The target was a putative thioesterase domain-containing protein from Streblomastix strix: MNNSVEAMRIANIEIQNEEQCIFCNVWIPIEPITNQHGSAFGGSIYSLALITGWSLISAELSDHLAVIQEANIKYKRPVIGPFLLAKCIVQRSSEEYSNILKLKNEKIKGKVNIEIKVYSVKAVIQDVNESTAEAEAIMTAKFHAAPCAFH

The starting design was a 91-residue minibinder: SKELWEMYKKQIKNEIRSSLEIAEAYKGDKKQQEILLMLGKKALMQLIYEIAEEIKDDEDFKEEYEMLKKLVEKLKKMNTEEFYEFLKENA

Modelled complex:
């Protein structure tokens, strides 16, 4: 994963491990990635979503190295900003959280499937309620995660 | 060849410099800086691991492979403060 935070101009990043879920939020201003019509370029939205998903996995699977294997993004509406929020959330009740725990606890390689949602927001601390807010774009991504070892 | 190894060294150096630039940009926000340092370390480790995998069976690069292996193991054990110092020393 290329670590090009300065090129993306991340305004804020939050990674949290809460009672009901784990999540990563990344905010960027859309101004550096805006087309002539005032909305964010799709390629930039794609890259931000990938980095957001990768960041959550990297934090949760601290002894693994993760690489993107497959991603699909649906662009539902233009992202007009002024800030873009990419949000990756995994509910502790989900099958995917159980899978992440298995990889972590058994120290084995495997696939991690996650969803990243992208929103237009007005401020760098503005979060969204995923149950009521409509995402402007939705990515599904599959990462390959393997324990970091040379043996 | 020597040209291939010089290319790999340049990739590693560029990643170190990029991670340092990001960390310096967030000096005023320790919480943000710590997250970005952790992510930068994982990205650097992944790059080095991939290079090592490409050369692991090449007799011409046996010494370089062992050096990369030791570097990944060293990075793995670093906390974020140690990684920040590593970036400053190696940029």
């Amino acid at each position: 994963m290329n670590n090009s935070v300065e090129a993306m101009r991340i305004a804020n990043i939050e990674i949290q491990n809460e009672e009901q879920c784990i999540f990563c939020n990344v905010w960027i201003p859309i101004e550096p990635i805006t087309n002539q019509h005032g909305s964010a370029f799709g390629g930039s939205i794609y890259s931000l979503a990938l980095i957001t998903g990768w960041s959550l996995i990297s934090a949760e699977l601290s002894d693994h190295l993760a690489v993107i294997q497959e991603a699909n993004i649906k662009y539902k509406r233009p992202v007009i900003g002024p800030f873009l929020l990419a949000k990756c959330i995994v509910q502790r009740s989900s099958e995917e959280y159980s899978n992440i725990l298995k990889l972590k606890n058994e120290k084995i390689k495997g696939k991690v499937n996650i969803e990243i949602k992208v929103y237009s927001v007005k401020a760098v601390i503005q979060d969204v309620n995923e149950s009521t807010a409509e995402a402007e774009a939705i990515m599904t991504a599959k990462f390959h995660a393997a324990p970091c070892a040379f043996h | 060849s020597k040209e291939l190894w010089e290319m790999y060294k340049k990739q590693i150096k560029n990643e170190i410099r990029s991670s340092l630039e990001i960390a310096e940009a967030y000096k005023g926000d320790k919480k943000q800086q710590e997250i970005l340092l952790m992510l930068g370390k994982k990205a650097l480790m992944q790059l080095i691991y991939e290079i090592a995998e490409e050369i692991k069976d090449d007799e011409d690069f046996k010494e370089e492979y062992e050096m990369l292996k030791k570097l990944v193991e060293k990075l793995k054990k670093m906390n974020t403060e140690e990684f920040y110092e590593f970036l400053k020393e190696n940029a």

The site ran from the target's V5, I10 and I13, across W54 to S58 and the L61 to H64 stretch, to L65, V67, C148 and F150. The binder's second helix supplied most contacts, flanked by the first and third. All structures and binding effects described here were computed, not measured. Mutated positions always refer to the binder.

The first round changed Y to V at position 49, and predicted binding was far weaker. Valine still touched the target's L65 and F150, but a short, branched side chain probably covered them less well than a ring. Further away, the binder's I35 and M38 lost contacts with target I15 and A59.

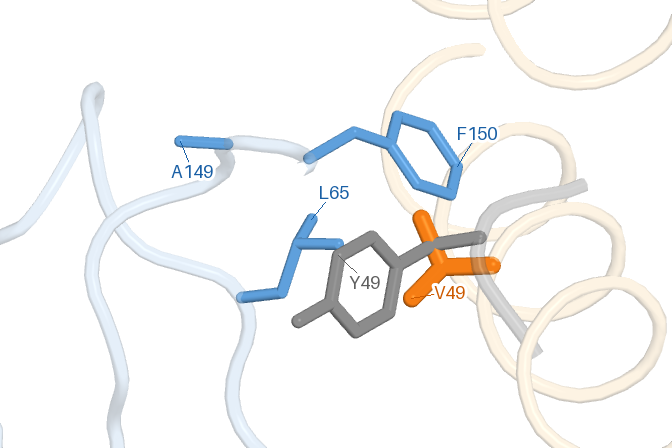
Y to V at position 49 beside target L65 and F150, with the old side chain gray, the new one orange and target residues blue. These views use one predicted model apiece and draw its polar contacts as dashes; the text counts only contacts that most of the models share.

Round two changed K to V at position 42, and the design ranked worse. Lysine had lain against target W54 and S58 while hydrogen bonding to the backbone of L61, S62 and H64. Valine kept the packing but had no amino group for those bonds, the likely cause of the loss.

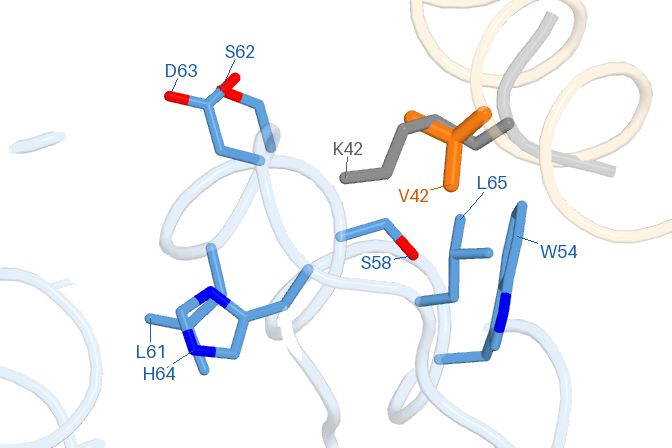
K to V at position 42, with target W54, S58, L61, S62 and H64.

Round three combined Q to W at position 33 with L to F at position 36. The design was predicted to bind better, and both mutations were carried forward. Position 33 stayed clear of the target, while phenylalanine reached target I10 and I13, which leucine had not consistently touched. An aromatic ring suits such nonpolar neighbours, although neither mutation was tested alone.

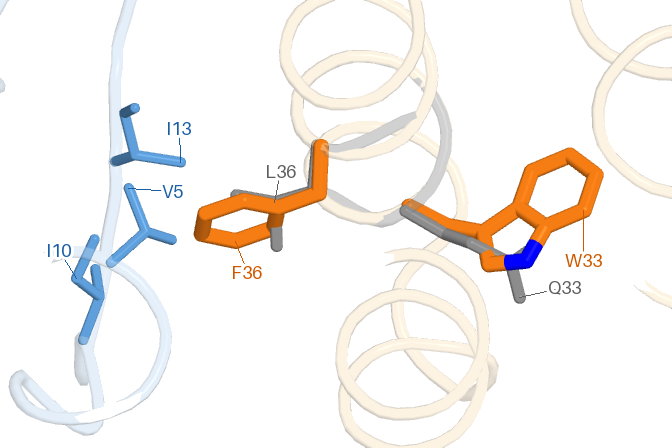
L to F at position 36 and Q to W at position 33, with target V5, I10 and I13.

In round four, E to D at position 73 and K to H at position 76 strengthened the modelled interaction, and both were kept. Position 73 gave up a marginal contact with target F150. Histidine replaced lysine's hydrogen bond to the target's C148 backbone with one to D63, and rested against both residues. This combination of polar bonding and packing may have helped, but its share could not be isolated.

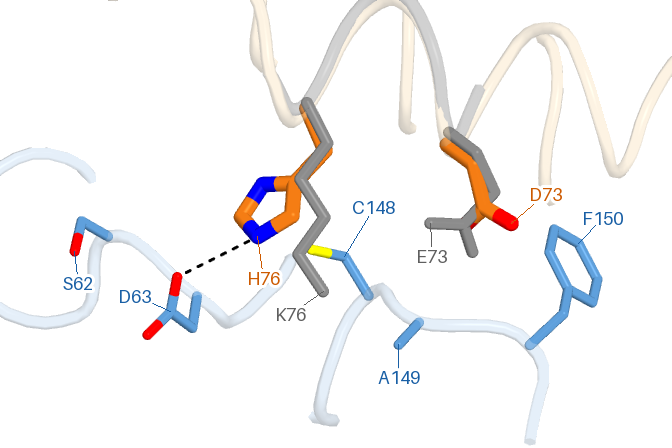
K to H at position 76 and E to D at position 73, with target D63, C148 and F150.

Round five introduced M to E at position 45 and V to R at position 72, and the pair ranked far worse. Arginine kept valine's contact with target F150 and added packing and a backbone hydrogen bond at C148. Glutamate, however, lost methionine's contacts with target L65 and C148. Placing a charge on this nonpolar patch was plausibly costly, though arginine may also have contributed.

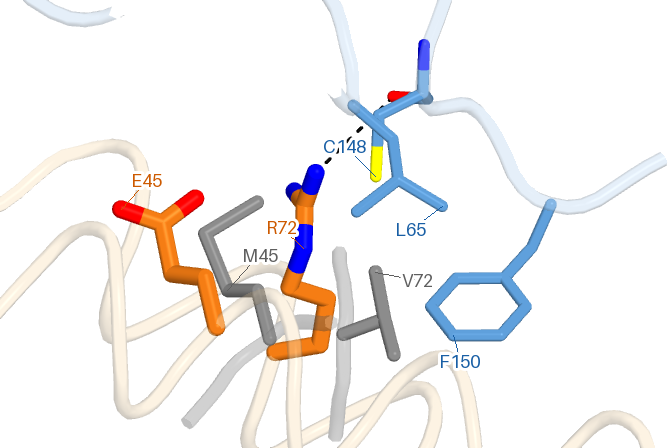
M to E at position 45 and V to R at position 72, with target L65, C148 and F150.

With Q to N at position 32 and D to E at position 73, round six left predicted binding about the same, and neither was adopted. Asparagine retained the hydrogen bond to target N12 and added packing and a backbone bond at I13, to no evident benefit. Position 73 made no lasting contact with either side chain.

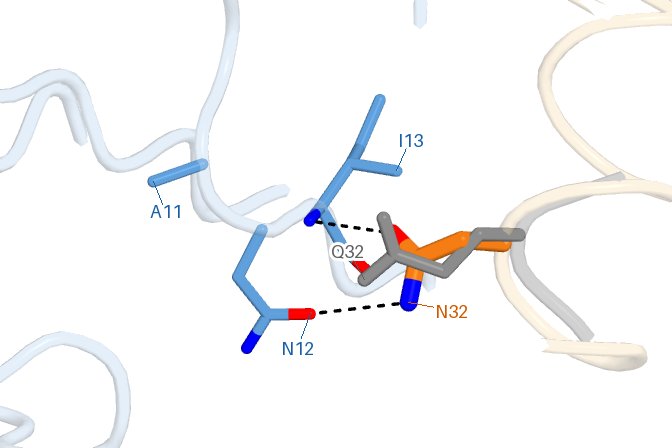
Q to N at position 32, with target N12 and I13.

Round seven paired E to K at position 3 with F to L at position 36. The ranking barely moved, so the best design so far stood. Position 3 lay outside the interface. Leucine touched target I13 but not I10, while the binder's I35 picked up target I15. Phenylalanine thus appeared dispensable here, which cautioned against crediting it alone for round three.

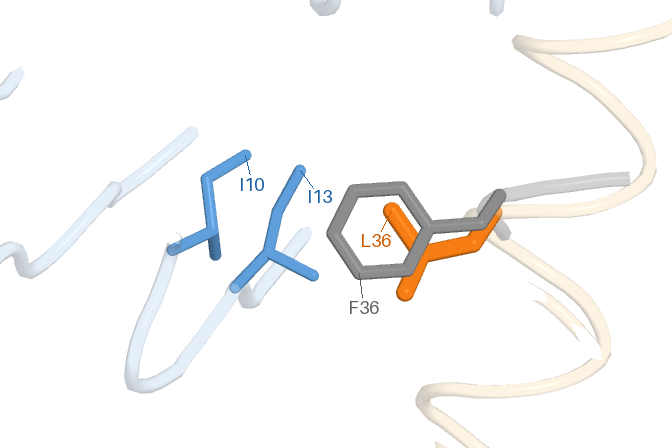
F to L at position 36, with target I10 and I13.

Round eight changed Y to H at position 49. This design was superior by the score and became the best design so far. Histidine contacted target L65 and F150, as tyrosine had, and the binder's K42 gained packing against target S62. Given the valine result, a compact, flat ring may have fitted best, although the contacts did not clearly explain the gain.

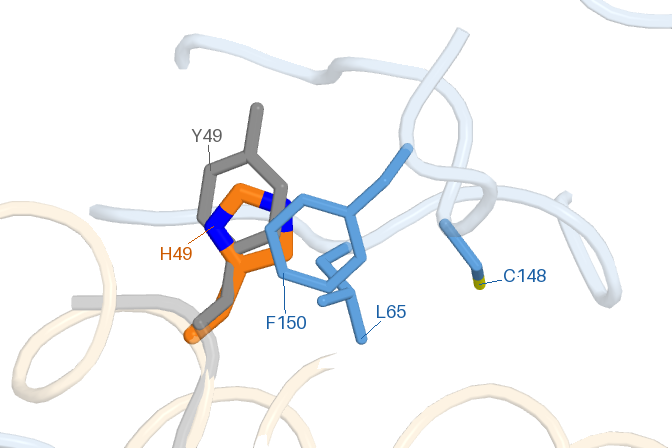
Y to H at position 49, with target L65, C148 and F150.

In round nine, Q to H at position 32 and F to Y at position 36 weakened predicted binding, and both were discarded. Histidine kept glutamine's contact with target I13 and added hydrogen bonds to N12 and the I13 backbone. Phenylalanine had by now spanned target V5, I10 and I13, whereas tyrosine touched only I13. Its hydroxyl may have suited that nonpolar pocket poorly, but either mutation could have been responsible.

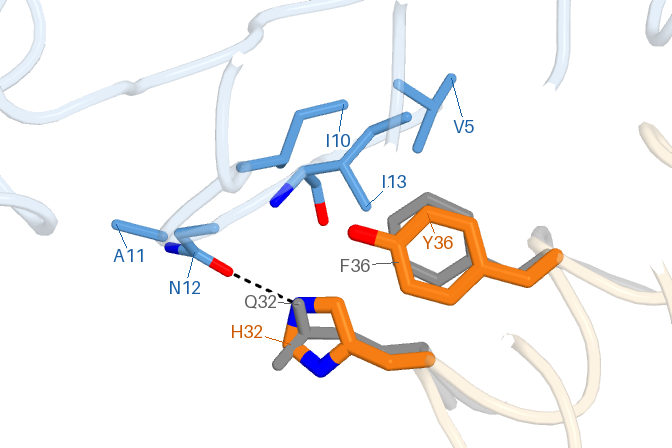
Q to H at position 32 and F to Y at position 36, with target V5, I10, N12 and I13.

Round ten changed Q to N at position 46 and H to M at position 76. The modelled interaction was essentially unaltered, and neither was retained. Asparagine traded contact with target V67 for L65 and a hydrogen bond to the A66 backbone. Methionine lost target D63 but lay against C148 and A149, so different contacts may have served equally well.

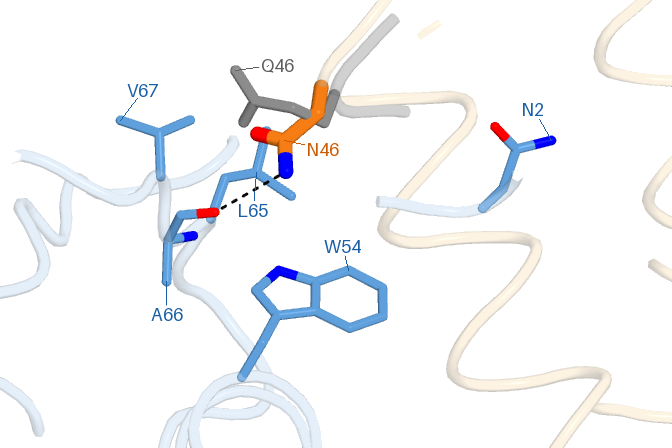
Q to N at position 46, with target L65, A66 and V67.

Round eleven combined F to H at position 36 with A to G at position 43, ranked about level, and was set aside. Histidine kept only target I13 of phenylalanine's three partners, and glycine merely grazed target W54, which alanine had packed against. The contacts did not explain why these losses were tolerated.

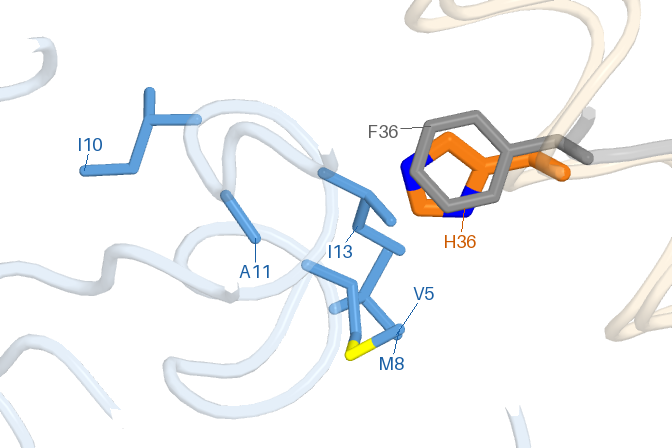
F to H at position 36, with target V5, I10 and I13.

In round twelve, L to I at position 47 and E to D at position 53 made no appreciable difference to predicted binding and were dropped. Both preserved the side chain's chemistry, and neither position engaged the target before or after.

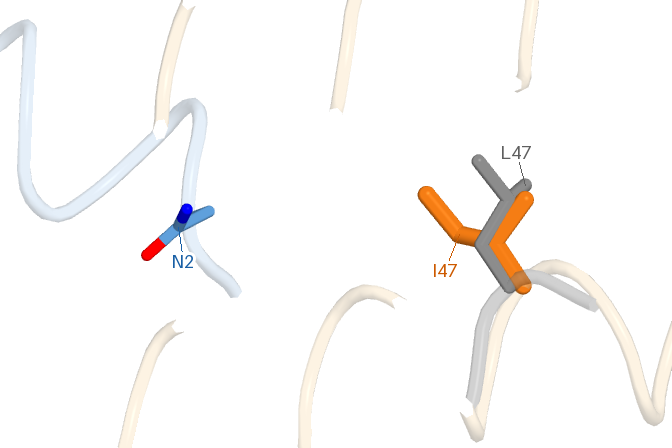
L to I at position 47, with target N2.

Round thirteen paired K to V at position 42 with L to F at position 47, and the design was predicted to bind far worse. Valine again forfeited the backbone hydrogen bonds to target L61, S62 and H64, while phenylalanine only brushed target N2. This agreed with round two, although the larger drop could have reflected the phenylalanine or the changed background.

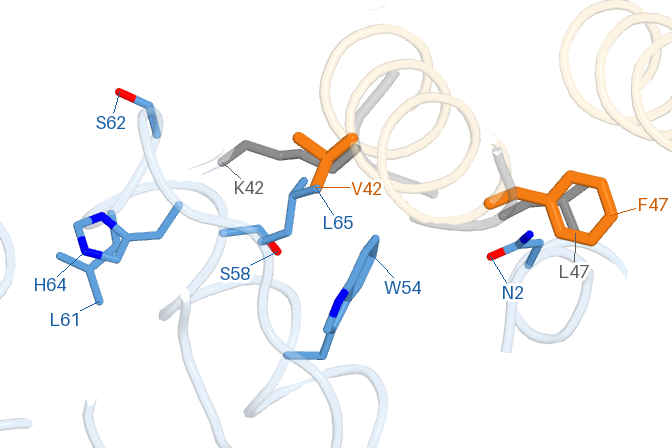
K to V at position 42 and L to F at position 47, with target N2, W54, L61, S62 and H64.

Round fourteen brought H to K at position 49 and E to W at position 50, a pair far inferior by the score. Lysine kept target F150 and bonded to the P147 backbone, but lost L65. Tryptophan lost glutamate's faint contact with target V67 and found no replacement. The result fitted a preference for a ring at position 49, without isolating it.

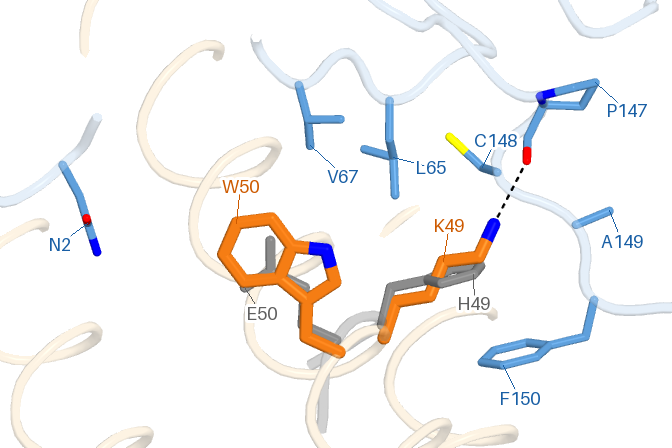
H to K at position 49 and E to W at position 50, with target L65, V67, P147 and F150.

After Q to N at position 46 and K to R at position 69 in round fifteen, predicted binding was much as before, and neither was kept. Asparagine again exchanged target V67 for L65 and the A66 backbone. Arginine, long and positively charged like lysine, preserved the contact with target F150.

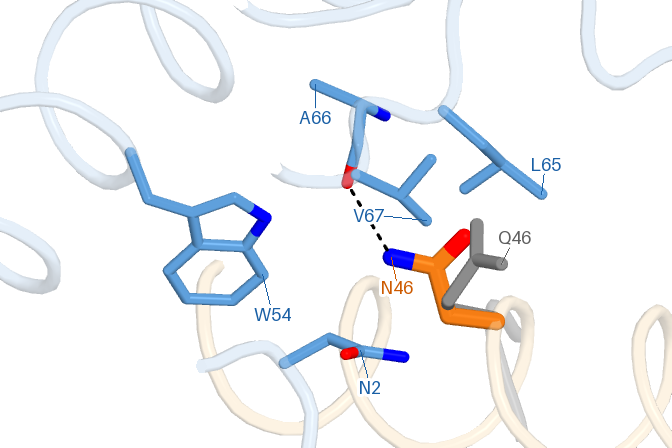
Q to N at position 46, with target L65, A66 and V67.

Round sixteen changed Y to K at position 26 and F to H at position 36. It ranked similarly to the best design so far, which remained in place. Tyrosine's hydrogen bond to the target's I10 backbone gave way to lysine's bonds to the R9 and A11 backbone, with packing against R9. Histidine kept target I13 and exchanged V5 and I10 for M8, suggesting that this edge accepted several arrangements.

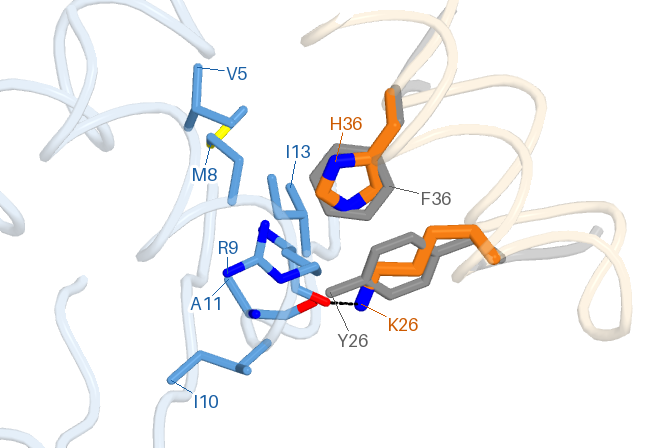
Y to K at position 26 and F to H at position 36, with target M8, R9, I10, A11 and I13.

Round seventeen changed L to F at position 39. The modelled interaction became far weaker, and leucine stayed. Phenylalanine retained leucine's contacts with target W54 and S55 and added I13 and I15. More contacts therefore did not mean a better fit, perhaps because the ring crowded a space that leucine already filled.

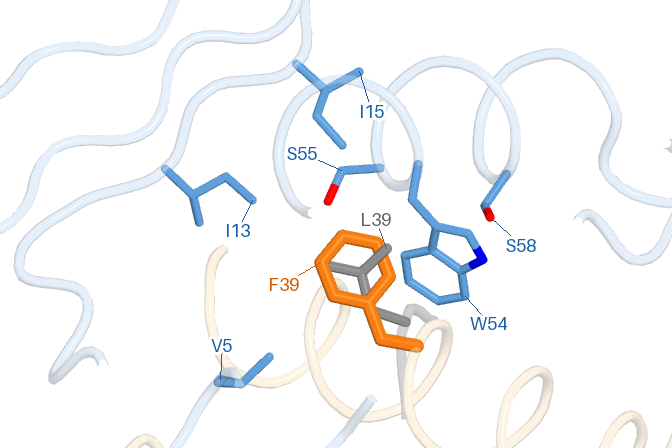
L to F at position 39, with target I13, I15, W54 and S55.

The best design overall came from round eight. It carried W33, F36, H49, D73 and H76, ranked far better than the start, and had a confidently predicted interface. Its sequence was: SKELWEMYKKQIKNEIRSSLEIAEAYKGDKKQWEIFLMLGKKALMQLIHEIAEEIKDDEDFKEEYEMLKKLVDKLHKMNTEEFYEFLKENA

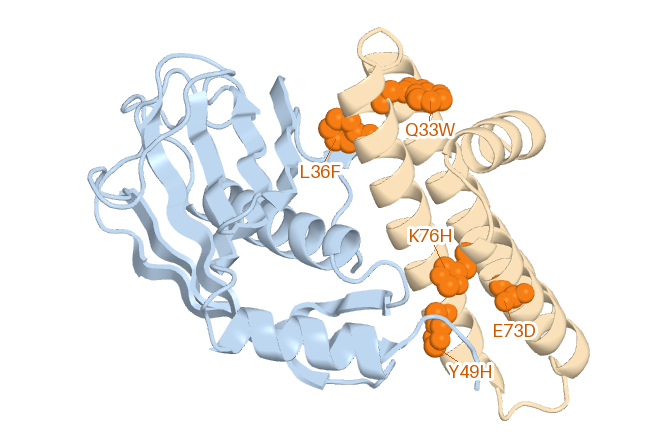
The final complex, with the target pale blue, the binder pale orange and side chains that differ from the start as orange spheres.

Against this target, the predictions favored a closely fitted second helix. The clearest preferences were leucine over phenylalanine at position 39, against target W54 and S55; lysine at position 42, reaching the target's L61, S62 and H64 backbone; and a ring at position 49, with histidine best, over target L65 and F150. Evidence from paired mutations also supported nonpolar methionine at position 45, beside target L65 and C148. Phenylalanine at position 36 and histidine at position 76 belonged to improved designs but appeared replaceable, and positions 26, 46 and 69 tolerated the polar alternatives tried. The predictions argued against valine at positions 42 or 49, extra bulk at position 39, and the paired introduction of charges at positions 45 and 72.